Researcher: The target is a tail assembly chaperone, and the site mixes greasy side chains with charged ones and exposed loop backbone. How can a small helical binder satisfy all three?

The target sequence: MATDYTTPEGQVRLIIGDLDEGKRLFGDSELQGFLKLCNGSIKRAAADALDTIASSEALLSKKITTQDRSADGPAVADALRKHAEALRKRAAEEEAEANEDPFFEAFNFTPARSAEGEEAR

The starting 75-residue minibinder: SEYEYKARKNALAILRLMVEYDIFSEQATKALMEAMSPLSLEESLEIIDRVLEEARDNPEGYRQVLRIKRRVLAQ

Computed backbone of the complex, before any changes:
């Protein structure tokens, strides 16, 4: 199986659009590194990965080549940084909601993704 | 079997992420189609219909998942 999108690193890879197996921007260990630094937050890890691409001439060039877009590097880098900022904002909002209402969480019995992540074991 | 569960879970994870993050690029769609390739048509439609139901309150996501459903049915 090539990419396992049930794993956190697979999910980061999908979010940042690093899907060309022949021209990957990050290996799995690099995505795992972002996740470790972000305490497992997929949105924050994806944001860090996007900022890394935006700040690296080599990675930015590689992304532009694989995406069939114009060679306007500054505009692409700006879009990546805006995407990263949006992901961090969503992560912070979700974290704040989880902290504000532990009682609401218990009352609101929304199934976690347990059936999708745990049943094969 | 574990192989069959992993293939189904992988395809479901991709489509859910595509809806959640609004990433219906050609590359993401290709990744989804590759993940669904070992599944039967019935299995693929089950996953797509589940995500359609989850996306009922997301009009753009719903439309995009319907486009994927039509593409799968056209194969």
């Amino acid at each position: 199986m090539a990419t396992d999108y049930t794993t956190p690193e697979g999910q980061v890879r999908l979010i940042i659009g690093d899907l060309d197996e022949g021209k990957r921007l990050f290996g799995d260990s690099e995505l795992q590194g972002f996740l470790k630094l972000c305490n497992g937050s997929i949105k924050r890890a994806a944001a860090d990965a996007l900022d890394t691409i935006a700040s690296s001439e080599a990675l930015l060039s590689k992304k532009i080549t694989t995406q069939d877009r114009s060679a306007d590097g500054p505009a692409v880098a700006d879009a990546l940084r805006k995407h990263a900022e949006a992901l961090r904002k969503r992560a912070a909002e979700e974290e704040a909601e989880a902290n504000e209402d532990p009682f609401f969480e218990a009352f609101n019995f929304t199934p976690a993704r347990s059936a999708e992540g745990e049943e094969a074991r | 079997s574990e192989y069959e569960y992993k293939a189904r879970k992988n395809a479901l994870a991709i489509l859910r992420l595509m809806v959640e993050y609004d990433i219906f690029s050609e590359q993401a769609t290709k990744a989804l189609m590759e993940a669904m390739s070992p599944l039967s048509l019935e299995e693929s439609l089950e996953i797509i219909d589940r995500v359609l139901e989850e996306a009922r309150d997301n009009p753009e996501g719903y439309r995009q998942v319907l486009r994927i459903k039509r593409r799968v049915l056209a194969q």

Modeller: All structures and binding effects here are computed, not measured. Initially, the binder's first helix supplies most contacts. Its Asn10, Ala13 and Ile14 gather around target Tyr5, its Leu17 meets target Leu14, and its Glu20 and Tyr21 reach target Lys43 and Arg90. Each step mutates the best design so far, the parent.

Researcher: Would K9P with K30R make the binder better?

Modeller: Probably, yes, and both carry forward. Binder position 9, in helix 1, only grazes target Thr6 before and after, while position 30, in helix 2, has no lasting contact. Binder Lys6 gains a salt bridge to target Asp4, which may help, but neither mutation can be credited alone.

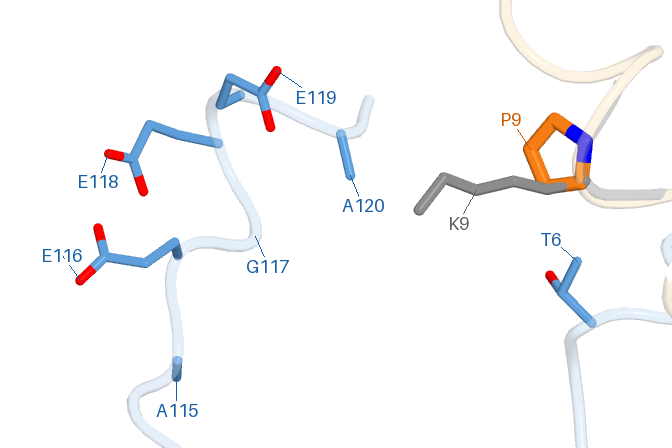
K9P near target Thr6 and Ala115 to Ala120, with the old side chain gray, the new one orange and target residues blue. Dashes in these pictures mark polar contacts in a single prediction; the text counts only contacts that most of the models share.

Researcher: What is expected of A13E with Y21L?

Modeller: Binding is likely far weaker than the parent's, with no reliable pose. Binder Ala13 normally rests against target Tyr5 and Thr6, and binder Tyr21 against target Ile15, Lys43, Leu87 and Arg90. Either adding a charge or removing the ring could be responsible.

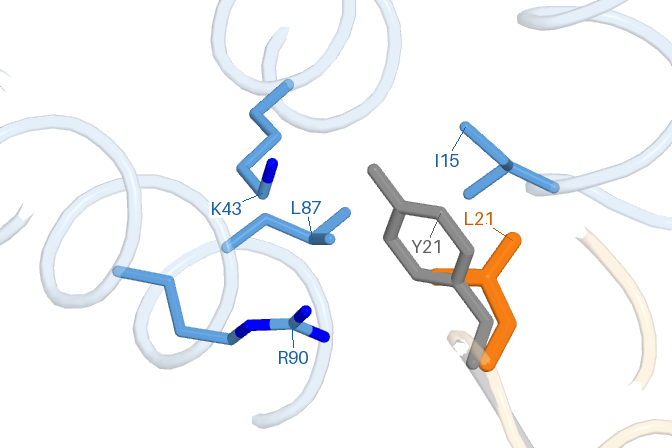
Y21L overlaid on the parent's pose, beside target Ile15, Lys43, Leu87 and Arg90.

Researcher: Briefly, E20K and binding?

Modeller: A severe predicted loss. The parent's Glu20 forms a salt bridge with target Lys43, despite lying near target Glu94. The variant cannot be placed with confidence, but lysine presumably turns that attraction into repulsion.

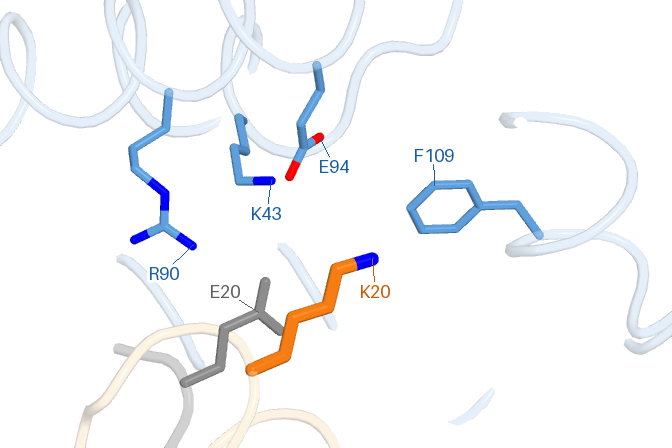
E20K with target Lys43, Arg90, Glu94 and Phe109.

Researcher: Explain what N10F with Q27Y does.

Modeller: It sharply impairs predicted binding, leaving the pose uncertain. Binder Asn10 hydrogen-bonds to the backbone of target Thr3 and Tyr5, which a phenylalanine side chain cannot do. Binder Gln27 lies against target Leu19, where tyrosine might crowd. Their effects cannot be separated.

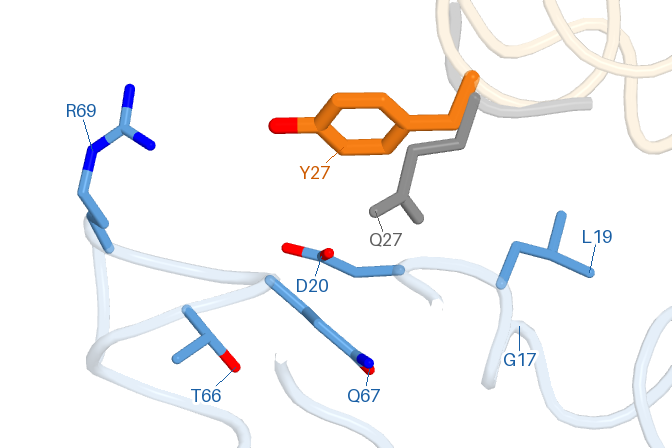
Q27Y overlaid on the parent's pose, near target Leu19, Asp20 and Gln67.

Researcher: Would E2Y improve the binder?

Modeller: Probably not; it looks unchanged, so the parent stays. Neither side chain at this loop position near the binder's amino terminus engages the target steadily.

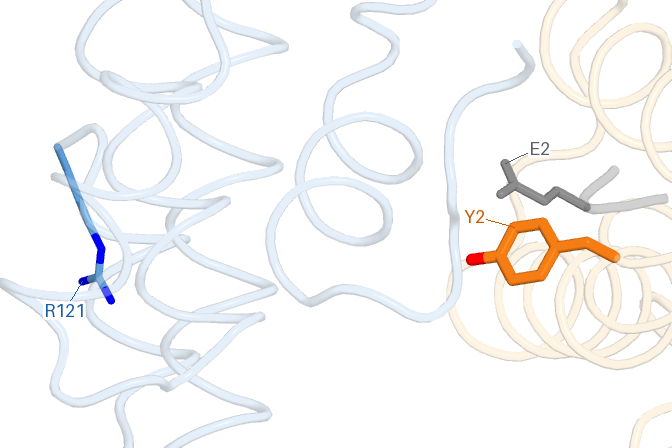
E2Y with target Arg121.

Researcher: How should Y21L with A31Q compare with the parent?

Modeller: Likely much worse. Binder Leu21 keeps target Ile15 and Lys43, but loses Leu87, Arg90 and the hydrogen bond to Lys43, suggesting that leucine cannot span this patch. Binder position 31 goes from brushing target Tyr5 to hydrogen-bonding it and touching target Leu19, and binder Gln27 bonds to target Gln67. These gains do not rescue the pair, and Gln31 may carry its own cost.

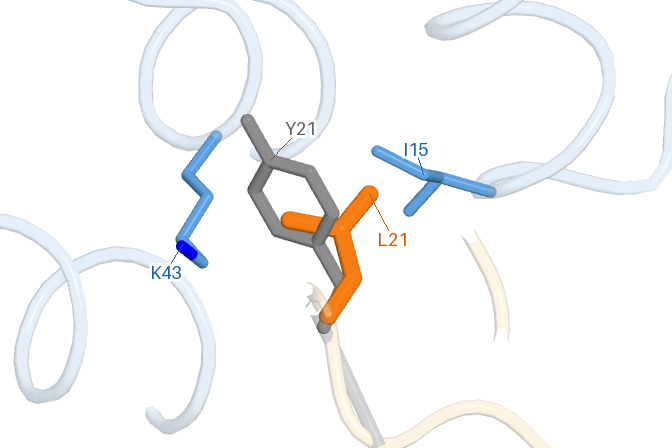
Y21L beside target Ile15 and Lys43, with the parent overlaid on the new pose.

Researcher: Y21F with E34R, in short?

Modeller: Predicted binding improves, making this the new parent. Binder Phe21 gives up the hydrogen bond to target Lys43 but still covers target Ile15, Lys43, Leu87 and Arg90. The ring seems to matter more than the hydroxyl, plausibly because lysine and arginine have greasy stems. Binder position 34 has no stable contact either way, so the contacts leave the gain unexplained.

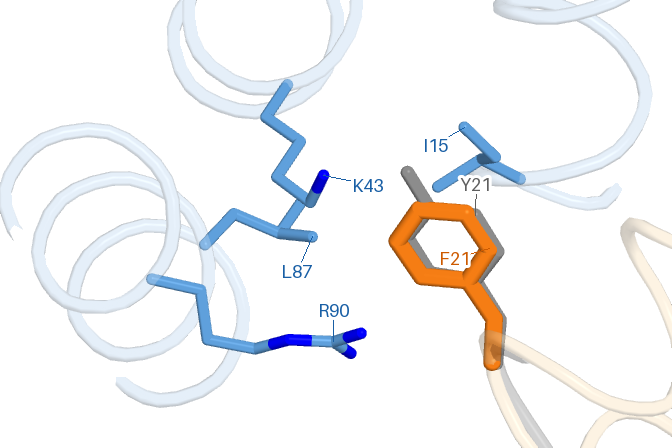
Y21F among target Ile15, Lys43, Leu87 and Arg90.

Researcher: What do M36L and S37R do together?

Modeller: They leave modelled binding about the same and are not kept. Both sit in binder helix 2 without steady target contact, before or after, although the pose shifts and binder Asn10 stops packing against target Tyr5.

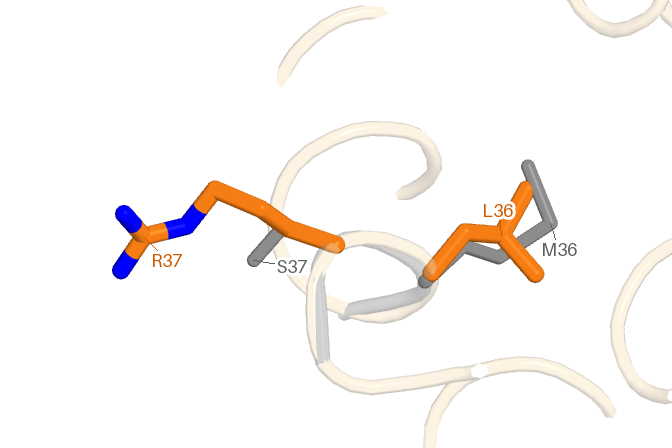
M36L and S37R, with the parent overlaid on the new pose and no target residue close enough to draw.

Researcher: Would I14M with L17N help?

Modeller: Probably not; it looks worse. Both binder positions lose target Leu14, though Met14 keeps target Tyr5, and Asn17 keeps target Gln11 and bonds to the Tyr5 backbone. Binder Met18 picks up Leu14, but binder Phe21 loses target Leu87 and Arg90, and binder Glu20 loses its backbone hydrogen bond with Arg90. A polar residue amid this hydrophobic face may unsettle the helix's fit.

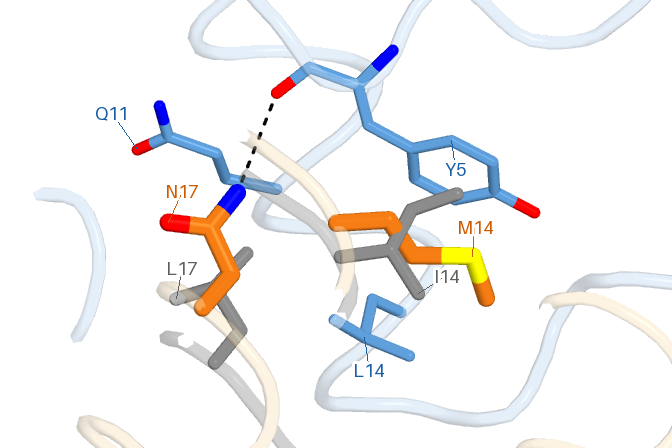
L17N and I14M with target Tyr5, Gln11 and Leu14.

Researcher: What is the forecast for F21D with I23E?

Modeller: Binding is likely greatly impaired. Binder position 21 leaves the patch its ring covered, and loop position 23 leaves target Leu14; both meet target His83 instead. Other binder residues gain contacts with target Leu14, Ile15 and Lys43, but carboxylates, being costly to bury, seem poor substitutes for greasy side chains here.

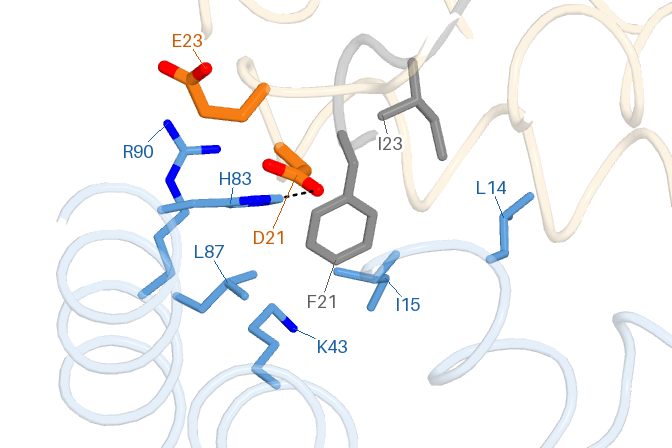
F21D and I23E with target Leu14, Ile15, Lys43, His83, Leu87 and Arg90.

Researcher: Briefly, I14A?

Modeller: It improves predicted binding and joins the parent. Binder Ala14 keeps target Tyr5 but releases target Leu14, and binder Asn10 no longer packs against Tyr5. In exchange, binder Ile23 reaches target Ile15, binder Ala31 meets target Leu19, and binder Arg34 hydrogen-bonds to that leucine's backbone. The smaller side chain may let the binder's loop and second helix settle closer.

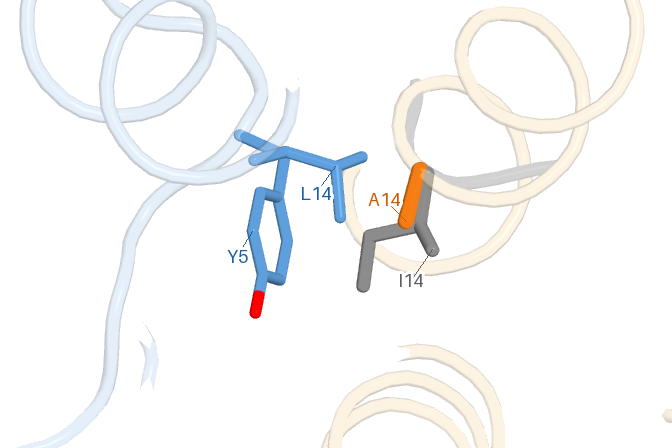
I14A beside target Tyr5 and Leu14.

Researcher: Explain the effect of L17N with A31L.

Modeller: Computed binding falls steeply, and no dependable pose emerges. The parent's Leu17 lies against target Gln11 and Leu14, and its Ala31 against target Leu19. Asparagine removes hydrophobic surface, while leucine may overfill a tight spot. L17N again comes paired, so its share is uncertain.

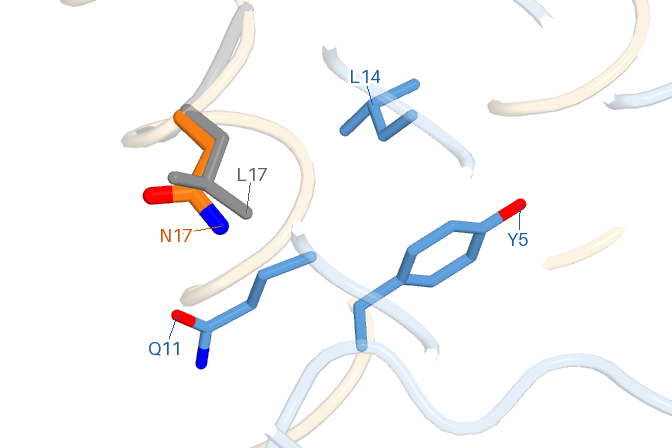
L17N overlaid on the parent's pose, with target Tyr5, Gln11 and Leu14.

Researcher: Would A13H with Q27I be better?

Modeller: Probably not; it looks far worse. In the parent, Ala13 touches target Tyr5 and Thr6, and Gln27 touches target Leu19. A rigid ring or a branched side chain might fit badly against these loops, but without a trustworthy pose that is conjecture.

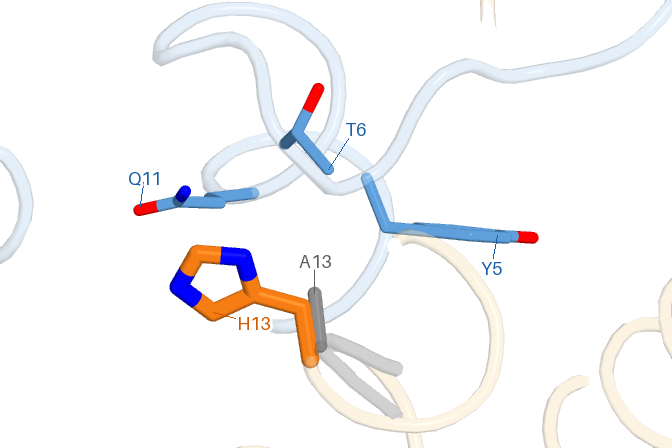
A13H overlaid on the parent's pose, with target Tyr5, Thr6 and Gln11.

Researcher: Give the expected outcome of E20L with A28R.

Modeller: Likely far below the parent. Binder Glu20 bridges target Lys43 and Arg90, whereas leucine merely skims Arg90. Binder Ala28 hardly reaches the target; arginine there bonds to the backbone of target Leu14 and Ile15, yet binder Ala31 and Arg34 lose target Leu19. Lost charge pairing and a displaced second helix could both contribute.

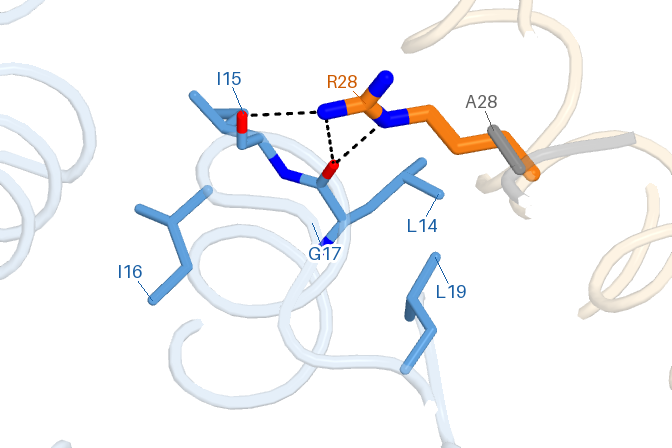
A28R with target Leu14, Ile15, Ile16, Gly17 and Leu19.

Researcher: E20Q with Q27R, and binding?

Modeller: Predicted to weaken. Binder Gln20 retains the backbone hydrogen bond with target Arg90 but not the salt bridges. Binder Arg27 still touches target Leu19 and adds packing and a backbone bond with target Gln67. Since glutamine resembles glutamate in shape, the missing charge is a plausible cause, though not an isolated one.

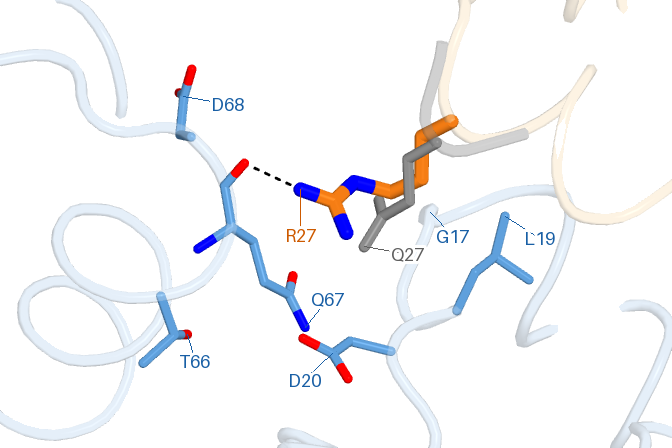
Q27R near target Leu19, Asp20, Gln67 and Asp68.

Researcher: What does E46R do?

Modeller: It leaves predicted binding essentially unchanged and is dropped. This position in binder helix 3 holds no persistent contact with either charge. Binder Gln27 gains a hydrogen bond to target Gln67 without evident benefit.

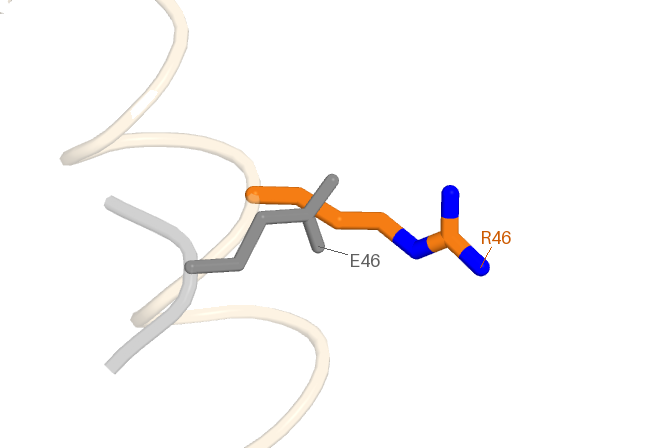
E46R, with no target residue near enough to draw.

Researcher: Would A13M make the binder better?

Modeller: Probably not; it looks comparable, so alanine stays. Binder Met13 keeps target Tyr5 and Thr6 and adds target Gln11. Size alone therefore seems not to explain the losses involving glutamate or histidine here; polarity, shape or their partner mutations might.

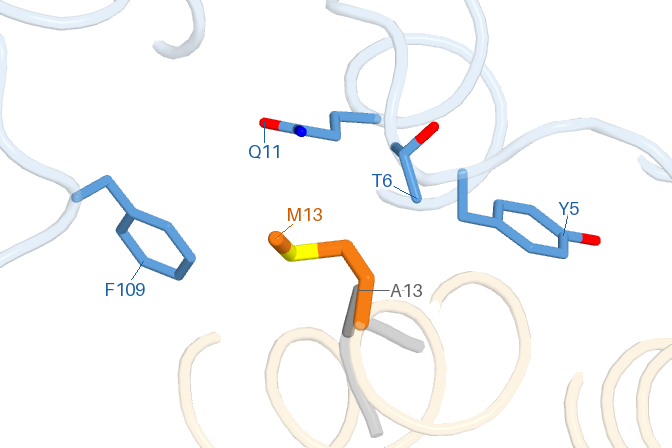
A13M with target Tyr5, Thr6, Gln11 and Phe109.

Researcher: Which design comes out best overall?

Modeller: The one carrying K9P, I14A, Y21F, K30R and E34R. It is predicted to bind far better than the start, with a confidently modelled interface.

Its sequence: SEYEYKARPNALAALRLMVEFDIFSEQATRALMRAMSPLSLEESLEIIDRVLEEARDNPEGYRQVLRIKRRVLAQ

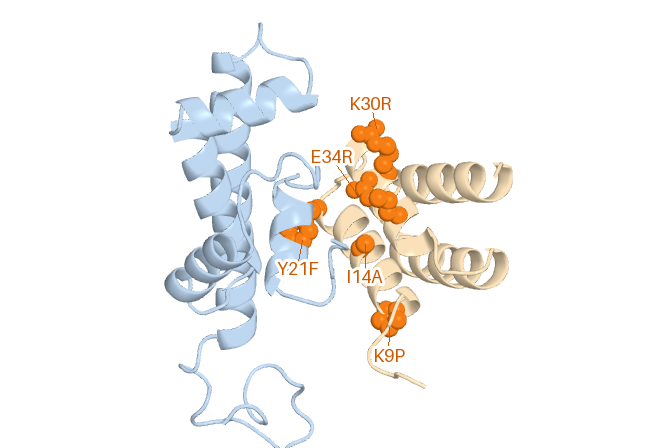
The final complex, with the target pale blue, the binder pale orange and side chains that differ from the start as orange spheres.

Researcher: What does this target want from a binder?

Modeller: The predictions favor an acidic residue at binder position 20, facing target Lys43 and Arg90, and an aromatic ring at 21, spanning target Ile15 to Leu87. They favor hydrophobic cover for target Leu14, from binder Leu17, Met18 and Ile23. Along the target's Tyr5 loop, the preferred binder has Asn10 bonding to backbone, alanine or methionine at 13, and a small residue at 14. Its Gln27, Ala31 and Arg34 hold target Leu19.

They disfavor a positive charge at binder position 20. With less certainty, because those mutations come in pairs, they also disfavor neutralizing 20, removing the ring at 21, making 17 or 23 polar, and adding bulk at 10, 28 or 31. Mutations away from the interface, at 2, 36, 37 and 46, change little, and new hydrogen bonds do not appear to repay lost packing or salt bridges.